# Tuning a nanobody against the YgiN monooxygenase

The target was the quinol monooxygenase YgiN from Paenibacillus. Its site was a mostly helical surface, where charged and polar side chains bordered a hydrophobic patch.

Target sequence: MIIIHAELVIDSAHREAFLEKARATVEATLREEGNLGYKLYEDADRPNTFLFVEKWASKEAIDLHGKSEYFTSFFAAASGWLQAPFKPEIFVVQAPAQ

Starting nanobody: QVQLQESGGGLVQAGGSLRLSCAASGRTDDLLAMGWFRQAPGTEREFVAAILWSSGKTYYADSVKGRFTISIDKAKNTVYLQMNSLKPEDTAVYYCAAHLRRSSYEYKTYWGQGTQVTVSS

This is the structural model for those sequences.
């Protein structure tokens, strides 16, 4: 299983437009076969600092998601609203020992 | 390493038209989308339009729908913005953006230097 933490620091003037596109992306992503979870959080102390917490079955599932029209259109818009570099963190996890 | 070269900006009267071009060169195999942003003095950068590289599907800001058309020439790695019925509010520096997927986990956006569009009344 692969976990991604993707932080986005969004310009306050574009918060509503960002959330609209982000919400649509979450909804579509949850229907992807290889997606095991996809949630958007906001930092309680830093308005407009968002975190996607993503869970994927495989690298192949991530590749299909990353080429999807809804993710690509979301990223094309959101990239212009970033106030900090986009640097997602990736964790490759194994099943817990019993 | 992607270089973006914008052209086609200038001065035009309200109601006029301009066509912007942006050619992408360098390592462009992973190109997902290209588009345009704009920024007027004292404002934040504003999304204008984007086009998905493989499908040609287009997206526009509400403020430009029906007046602006984005298109591509894949053979030239070039995106165009046809701007019709220009208004003084369209005055800005227009930036070309190229959105690439370098790996399963790495996305990169390259920006052009910008081209000035000035619409006089």
């Amino acid at each position: 299983m692969i976990i991604i933490h993707a932080e986005l620091v969004i310009d306050s003037a574009h918060r509503e437009a960002f959330l609209e596109k982000a919400r649509a992306t979450v909804e579509a992503t949850l229907r992807e076969e290889g997606n095991l979870g996809y949630k958007l959080y906001e930092d309680a102390d830093r308005p407009n600092t968002f975190l996607f917490v993503e869970k994927w079955a495989s690298k192949e599932a991530i590749d299909l998601h990353g080429k999807s029209e809804y993710f690509t259109s979301f990223f094309a818009a959101a990239s212009g609203w970033l106030q900090a570099p986009f640097k997602p963190e990736i964790f490759v996890v194994q099943a817990p020992a019993q | 390493q992607v270089q973006l070269q914008e052209s086609g900006g200038g001065l035009v009267q309200a109601g006029g038209s301009l066509r912007l071009s942006c050619a992408a060169s360098g390592r462009t195999d992973d190109l997902l989308a290209m588009g345009w942003f704009r920024q007027a003095p004292g404002t934040e950068r504003e999304f204008v339009a984007a086009i998905l590289w493989s499908s040609g599907k287009t997206y526009y800001a509400d403020s430009v729908k029906g007046r602006f058309t984005i298109s591509i020439d894949k053979a030239k790695n070039t995106v165009y913005l046809q701007m019709n019925s220009l208004k003084p509010e369209d005055t800005a520096v227009y930036y070309c953006a190229a959105h690439l997927r370098r790996s399963s986990y790495e996305y990169k956006t390259y920006w052009g230097q910008g081209t000035q569009v000035t619409v006089s009344s």

Numbering runs sequentially along each chain, with no antibody scheme. Every structure and binding outcome here came from a model, not from a measurement. In each round, a script made swaps in the best binder so far, the template, and the variant was compared with it.

## CDR3 and its neighbors on the helical face

Round 1 introduced S104Q/Y105K, and predicted affinity fell sharply. The binder's Ser104 had hydrogen-bonded to the target's Asp63, while its Tyr105 lay against the target's Ile62 and Ile90. The variant had no reliable pose, but a charged lysine probably suited those isoleucines poorly.

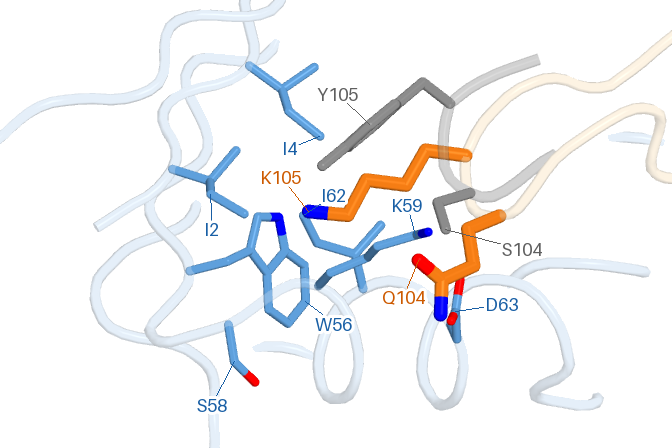
S104Q/Y105K laid onto the earlier pose, with old side chains gray, new ones orange, and target residues, including Lys59, Ile62 and Asp63, blue. In every panel, a dashed line is a polar contact in that particular model; only those that persist from model to model count as bonds in the text.

In round 2, A50K/T109I appeared to leave affinity much lower. The binder's Ala50, in CDR2, had grazed the target's Ala76, and its Thr109 had rested on the target's Ser79. No convincing complex emerged, perhaps because lysine lacked room.

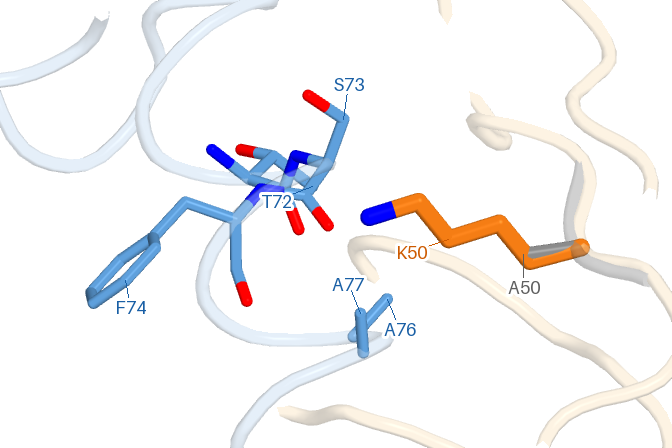
A50K laid onto the earlier pose, near the target's Ser73, Ala76 and Ala77.

With A33Y/A50I/Y105R in round 3, modelled binding went down steeply and the pose became uncertain. The binder's Ala33, in CDR1, and Ala50 had only brushed the target's Thr72 and Ala76. Crowding there, or another charge facing the isoleucines, could have been responsible.

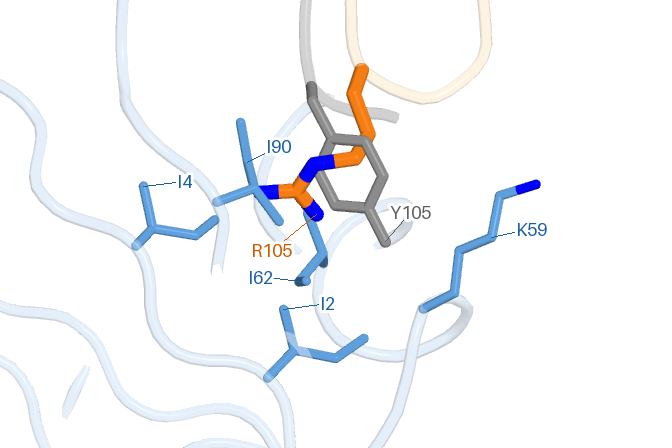
Y105R laid onto the earlier pose, near the target's Ile4, Ile62 and Ile90.

When the binder carried S55W/R101V in round 4, computed affinity dropped heavily, with no dependable pose. Its Ser55 had hydrogen-bonded to the target's Glu69, and its Arg101 to the target's Ile62 backbone, besides forming a salt bridge with Asp63. Valine's side chain could make neither of arginine's bonds.

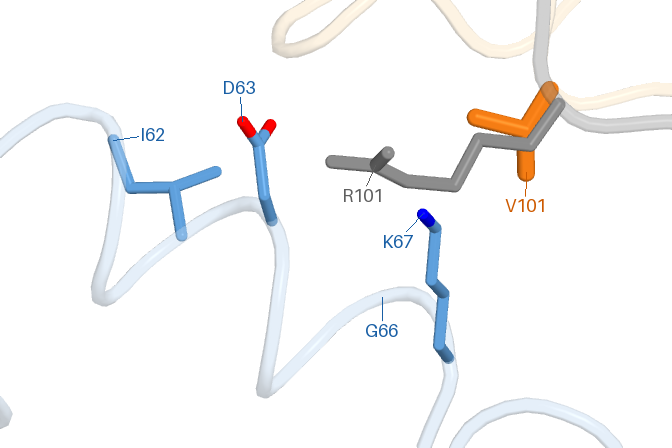
R101V beside the target's Ile62, Asp63, Gly66 and Lys67.

Round 5's R101Y/S104T left predicted affinity higher, and this became the template. The binder's Tyr101 traded the salt bridge for a hydrogen bond to the target's Asp63, packing against Gly66 and now Lys67 too. A neutral donor plausibly suited this mix of charges. The binder's Thr104 kept contact with the target's Lys59, reached Ile90 and bonded to Asp63 through the backbone. Meanwhile, the binder's Tyr105 left the target's Ile90 for Glu54 and Pro88. Neither swap could take sole credit.

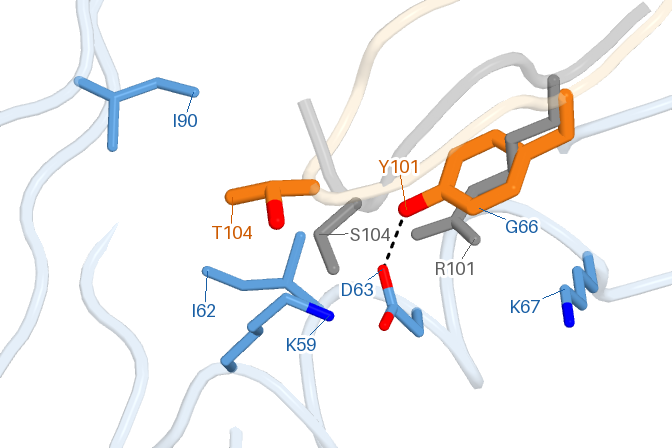
R101Y/S104T among the target's Lys59, Asp63, Lys67 and Ile90.

With H99F/Y101R in round 6, modelled binding went down. The binder's Phe99 touched the target's Ala76 as histidine had. Its restored Arg101 recovered the salt bridge to the target's Asp63 but sat near Lys67, a likely source of repulsion. The binder's Tyr105 also lost the target's Glu54 and Pro88.

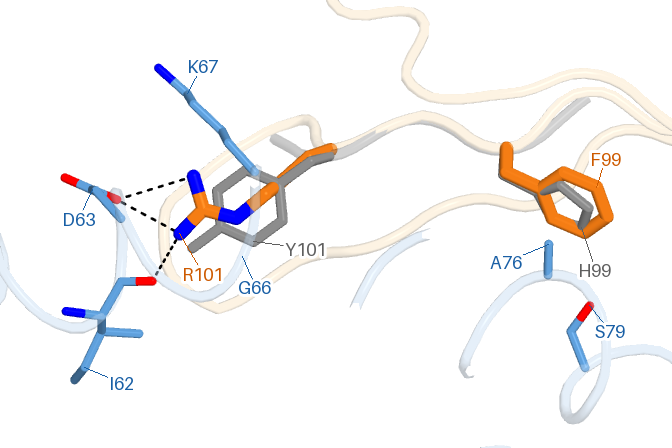
H99F/Y101R with the target's Asp63, Lys67 and Ala76.

Carrying S55Y/T109R in round 7, the binder fell in predicted affinity and lacked a trustworthy pose. Its Thr109 had only skimmed the target's Phe75 and Ser79. As in round 4, a large ring had replaced its Ser55, perhaps spoiling the bond to the target's Glu69.

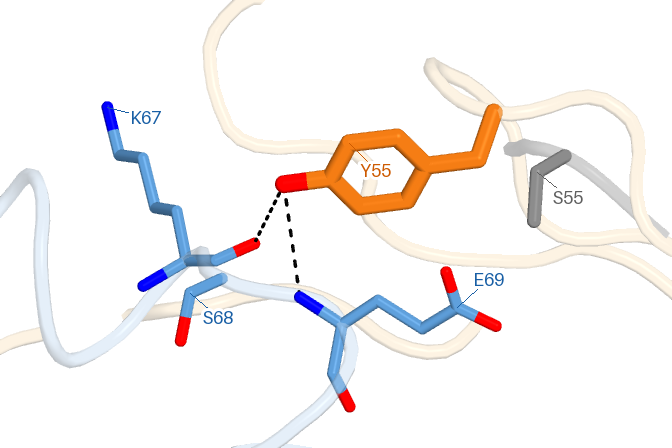
S55Y near the target's Lys67, Ser68 and Glu69.

## CDR3 at the hydrophobic patch and its rim

In round 8, Y105W/T109G seemed to leave affinity far lower, and the model could not settle the complex. The template's Tyr105 nestled among the target's Ile4, Ile62, Phe71, Phe86 and Pro88, hydrogen-bonding to Glu54 and His65. Tryptophan may have been too big, though glycine could also have loosened the loop.

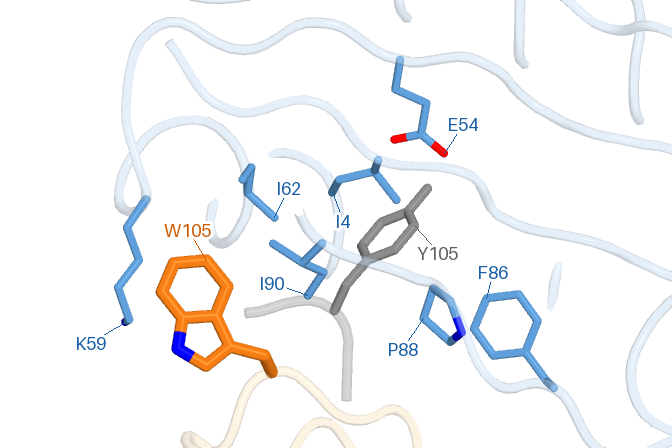
Y105W laid onto the earlier pose, among the target's Ile4, Glu54, Ile62 and Phe86.

Making Y101K/Y107H in round 9 sent predicted binding sharply down, without a credible pose. The binder's Tyr107 had packed against the target's Phe71, Phe75 and Phe86 and hydrogen-bonded to the Gly66 backbone. Histidine offered a smaller, more polar ring, while lysine risked repelling the target's Lys67.

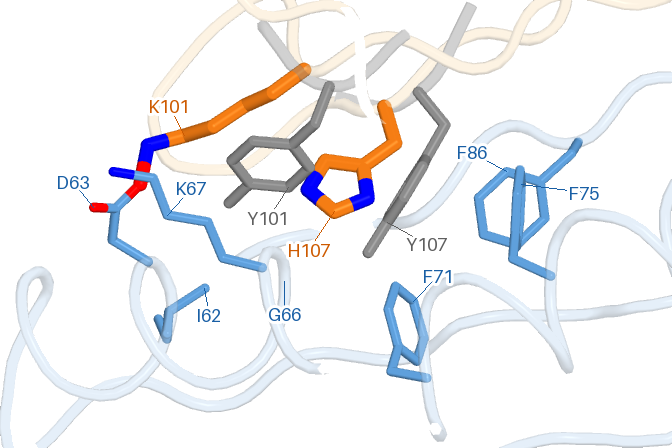
Y101K/Y107H near the target's Asp63, Lys67, Phe71 and Phe75.

Once the binder carried Y105P/Y107R in round 10, computed affinity plunged. Both tyrosines facing the target's hydrophobic patch were gone, and no clear pose remained. Proline presumably filled too little space, and arginine brought charge to an oily surface.

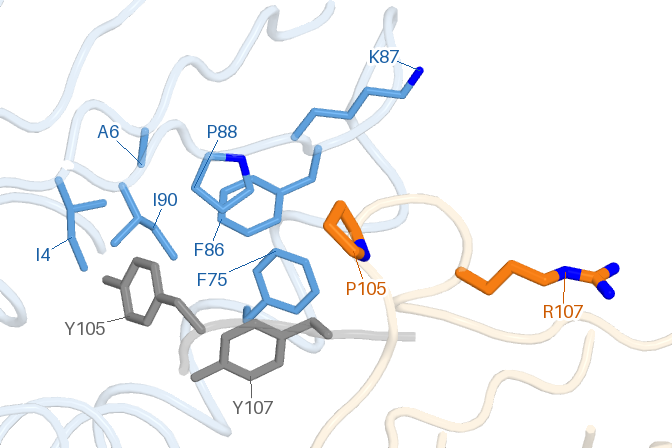
Y105P/Y107R laid onto the earlier pose, near the target's Ile4, Phe75, Phe86 and Pro88.

Round 11's L32F/Y107G also left predicted affinity much lower, with the placement unresolved. The binder's Leu32 had touched the target's Lys67 and Thr72. Phenylalanine added bulk there, but the likelier cost was glycine leaving nothing to cover the target's phenylalanines.

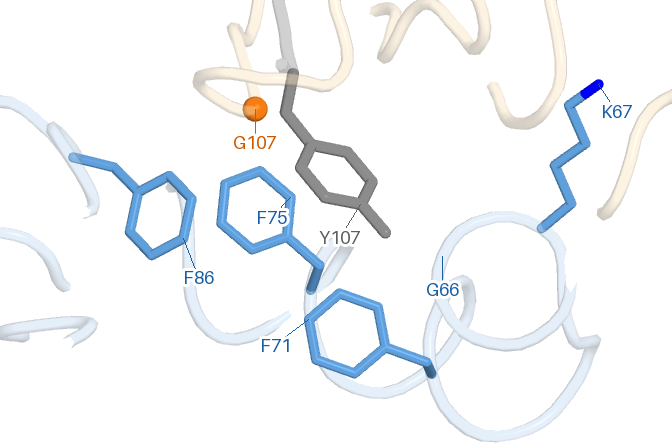
Y107G laid onto the earlier pose, beside the target's Phe71, Phe75 and Phe86.

With Y101Q/T104N in round 12, modelled binding went far down and the pose was unreliable. Both amides could hydrogen-bond in principle. They may have missed the packing of the binder's tyrosine on the target's Gly66 and Lys67, and of its threonine on Ile90.

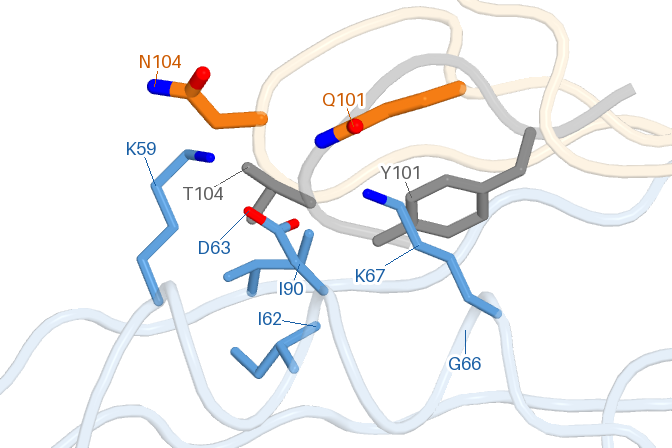
Y101Q/T104N beside the target's Asp63, Gly66, Lys67 and Ile90.

Given Y101W/S103I in round 13, the binder lost predicted affinity and had no firm pose. Its Ser103 had hydrogen-bonded to the target's Lys59, which isoleucine's side chain could not do. Tryptophan kept a ring but may have been unable to bond to the target's Asp63 as tyrosine had.

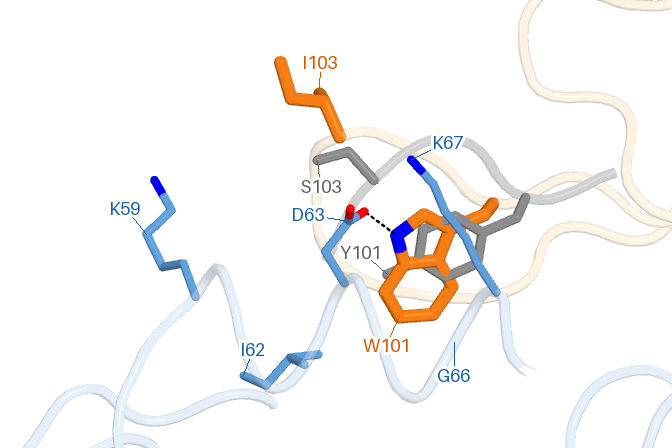
Y101W/S103I near the target's Lys59, Asp63 and Lys67.

## CDR2 and the aromatic side chains of CDR3

In round 14, L52I/Y107P appeared to leave affinity far lower, with no convincing complex. The binder's Leu52 had leaned on the target's Glu69 and Thr72, and isoleucine was a modest change. Proline, which removed an aromatic ring and constrained the backbone, was the stronger suspect.

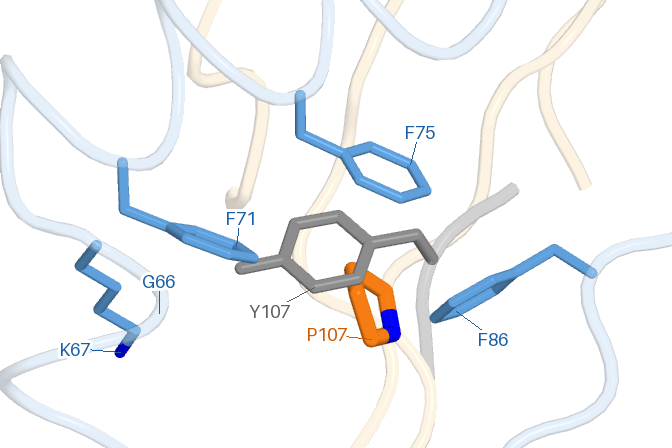
Y107P facing the target's Phe71, Phe75 and Phe86.

After L52F/Y105F in round 15, predicted binding stayed about level, and the template was kept. The binder's Phe52 held leucine's contacts. Its Phe105 lost the bonds to the target's Glu54 and His65 but still packed on Ile4, Ile62 and Phe71, suggesting that the ring mattered more than the hydroxyl. The pose shifted, and a new salt bridge from the binder's Asp30 to the target's Lys67 may have offset losses.

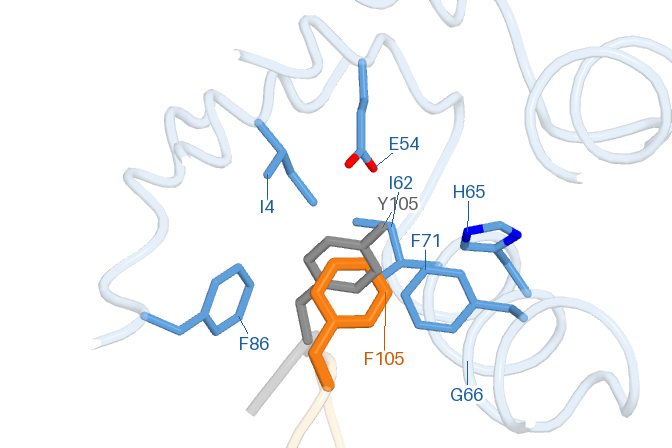
Y105F among the target's Ile4, Glu54, Ile62, His65 and Phe71.

When the binder carried E106D/Y107F/K108W in round 16, computed affinity rose, giving a new template. Its Phe107 gave up the bond to the target's Gly66 and settled on Thr72 and Phe75. Its Trp108 packed against and hydrogen-bonded to the target's Ser79, where lysine had made no lasting contact; position 106 made none before or after. The pose shifted too, with the binder's framework Phe47 replacing Phe37 against the target's Gly80. Tryptophan's new foothold plausibly helped, but it was never tested alone.

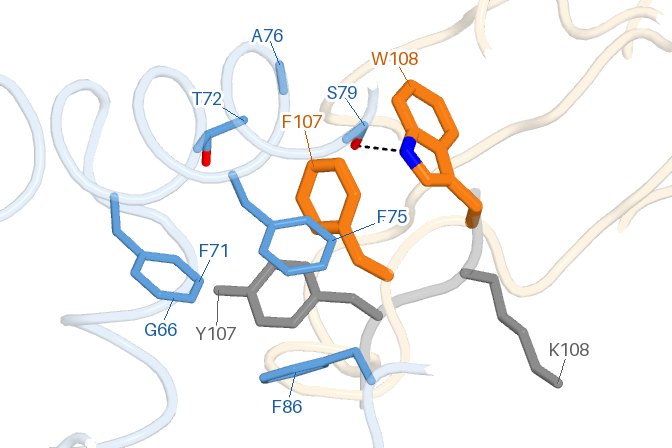
Y107F/K108W beside the target's Thr72, Phe75 and Ser79.

Round 17's L52D/S54D/Y105G left predicted affinity much lower, without a dependable pose. The binder's Leu52 had packed on the target's Thr72 and Ser73, and its Ser54 had grazed the target's Glu69. The aspartates probably put negative charge too near that glutamate, while glycine removed the ring from the hydrophobic patch.

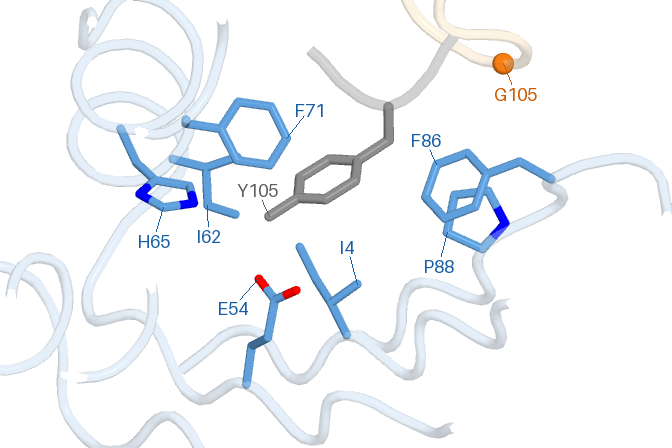
Y105G laid onto the earlier pose, among the target's Ile4, Ile62, Phe71 and Phe86.

With L52V/R102N in round 18, modelled binding went up, and the variant became the template. The binder's Val52 kept leucine's contacts with the target's Thr72 and Ser73, while position 102 had no steady partner either way. The binder's Ser55 gained packing against the target's Glu69 and its Lys57 gained a salt bridge there, perhaps because valine let CDR2 sit closer. Its Tyr105 lost the bond to the target's Glu54, as did its Tyr59 to the target's Ser73.

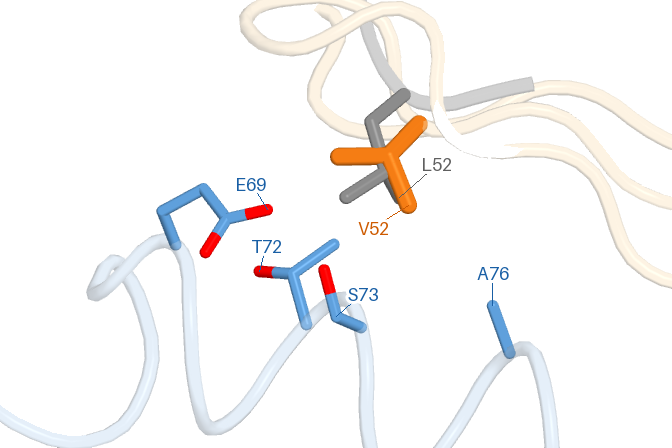
L52V beside the target's Glu69, Thr72 and Ser73.

## The interface as a whole

The best design came from round 18 and carried L52V/R101Y/R102N/S104T/E106D/Y107F/K108W. Its predicted binding was far better than the starting nanobody's, though confidence in the interface was only moderate.

Final nanobody: QVQLQESGGGLVQAGGSLRLSCAASGRTDDLLAMGWFRQAPGTEREFVAAIVWSSGKTYYADSVKGRFTISIDKAKNTVYLQMNSLKPEDTAVYYCAAHLYNSTYDFWTYWGQGTQVTVSS

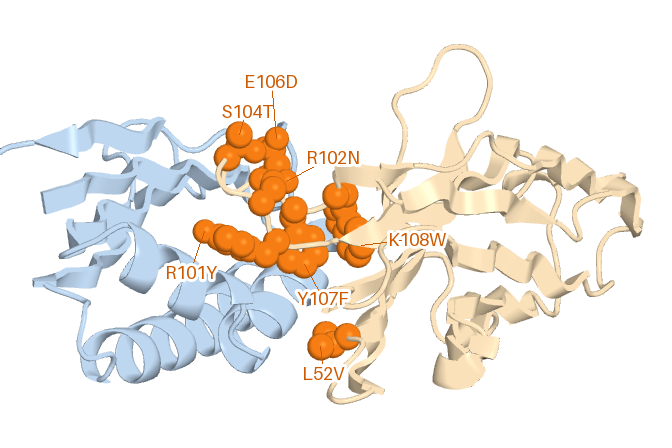
The final complex, with the target pale blue, the binder pale orange and side chains that differ from the start as orange spheres.

Although swaps always came in groups, the predictions consistently favored tyrosine or phenylalanine at binder positions 105 and 107, facing the target's Ile62 and Phe75 respectively. They preferred tyrosine at binder position 101, bonding to the target's Asp63 without bringing positive charge to Lys67, alongside threonine at 104. They also favored the binder's Trp108 against the target's Ser79, a compact hydrophobe at binder position 52 over the target's Thr72 and Ser73, and the binder's Ser55 and Lys57 at the target's Glu69.

The predictions argued against charge, glycine or proline at binder positions 105 and 107, tryptophan at 101 or 105, added bulk at 50 or 55, and acidic side chains near the target's Glu69.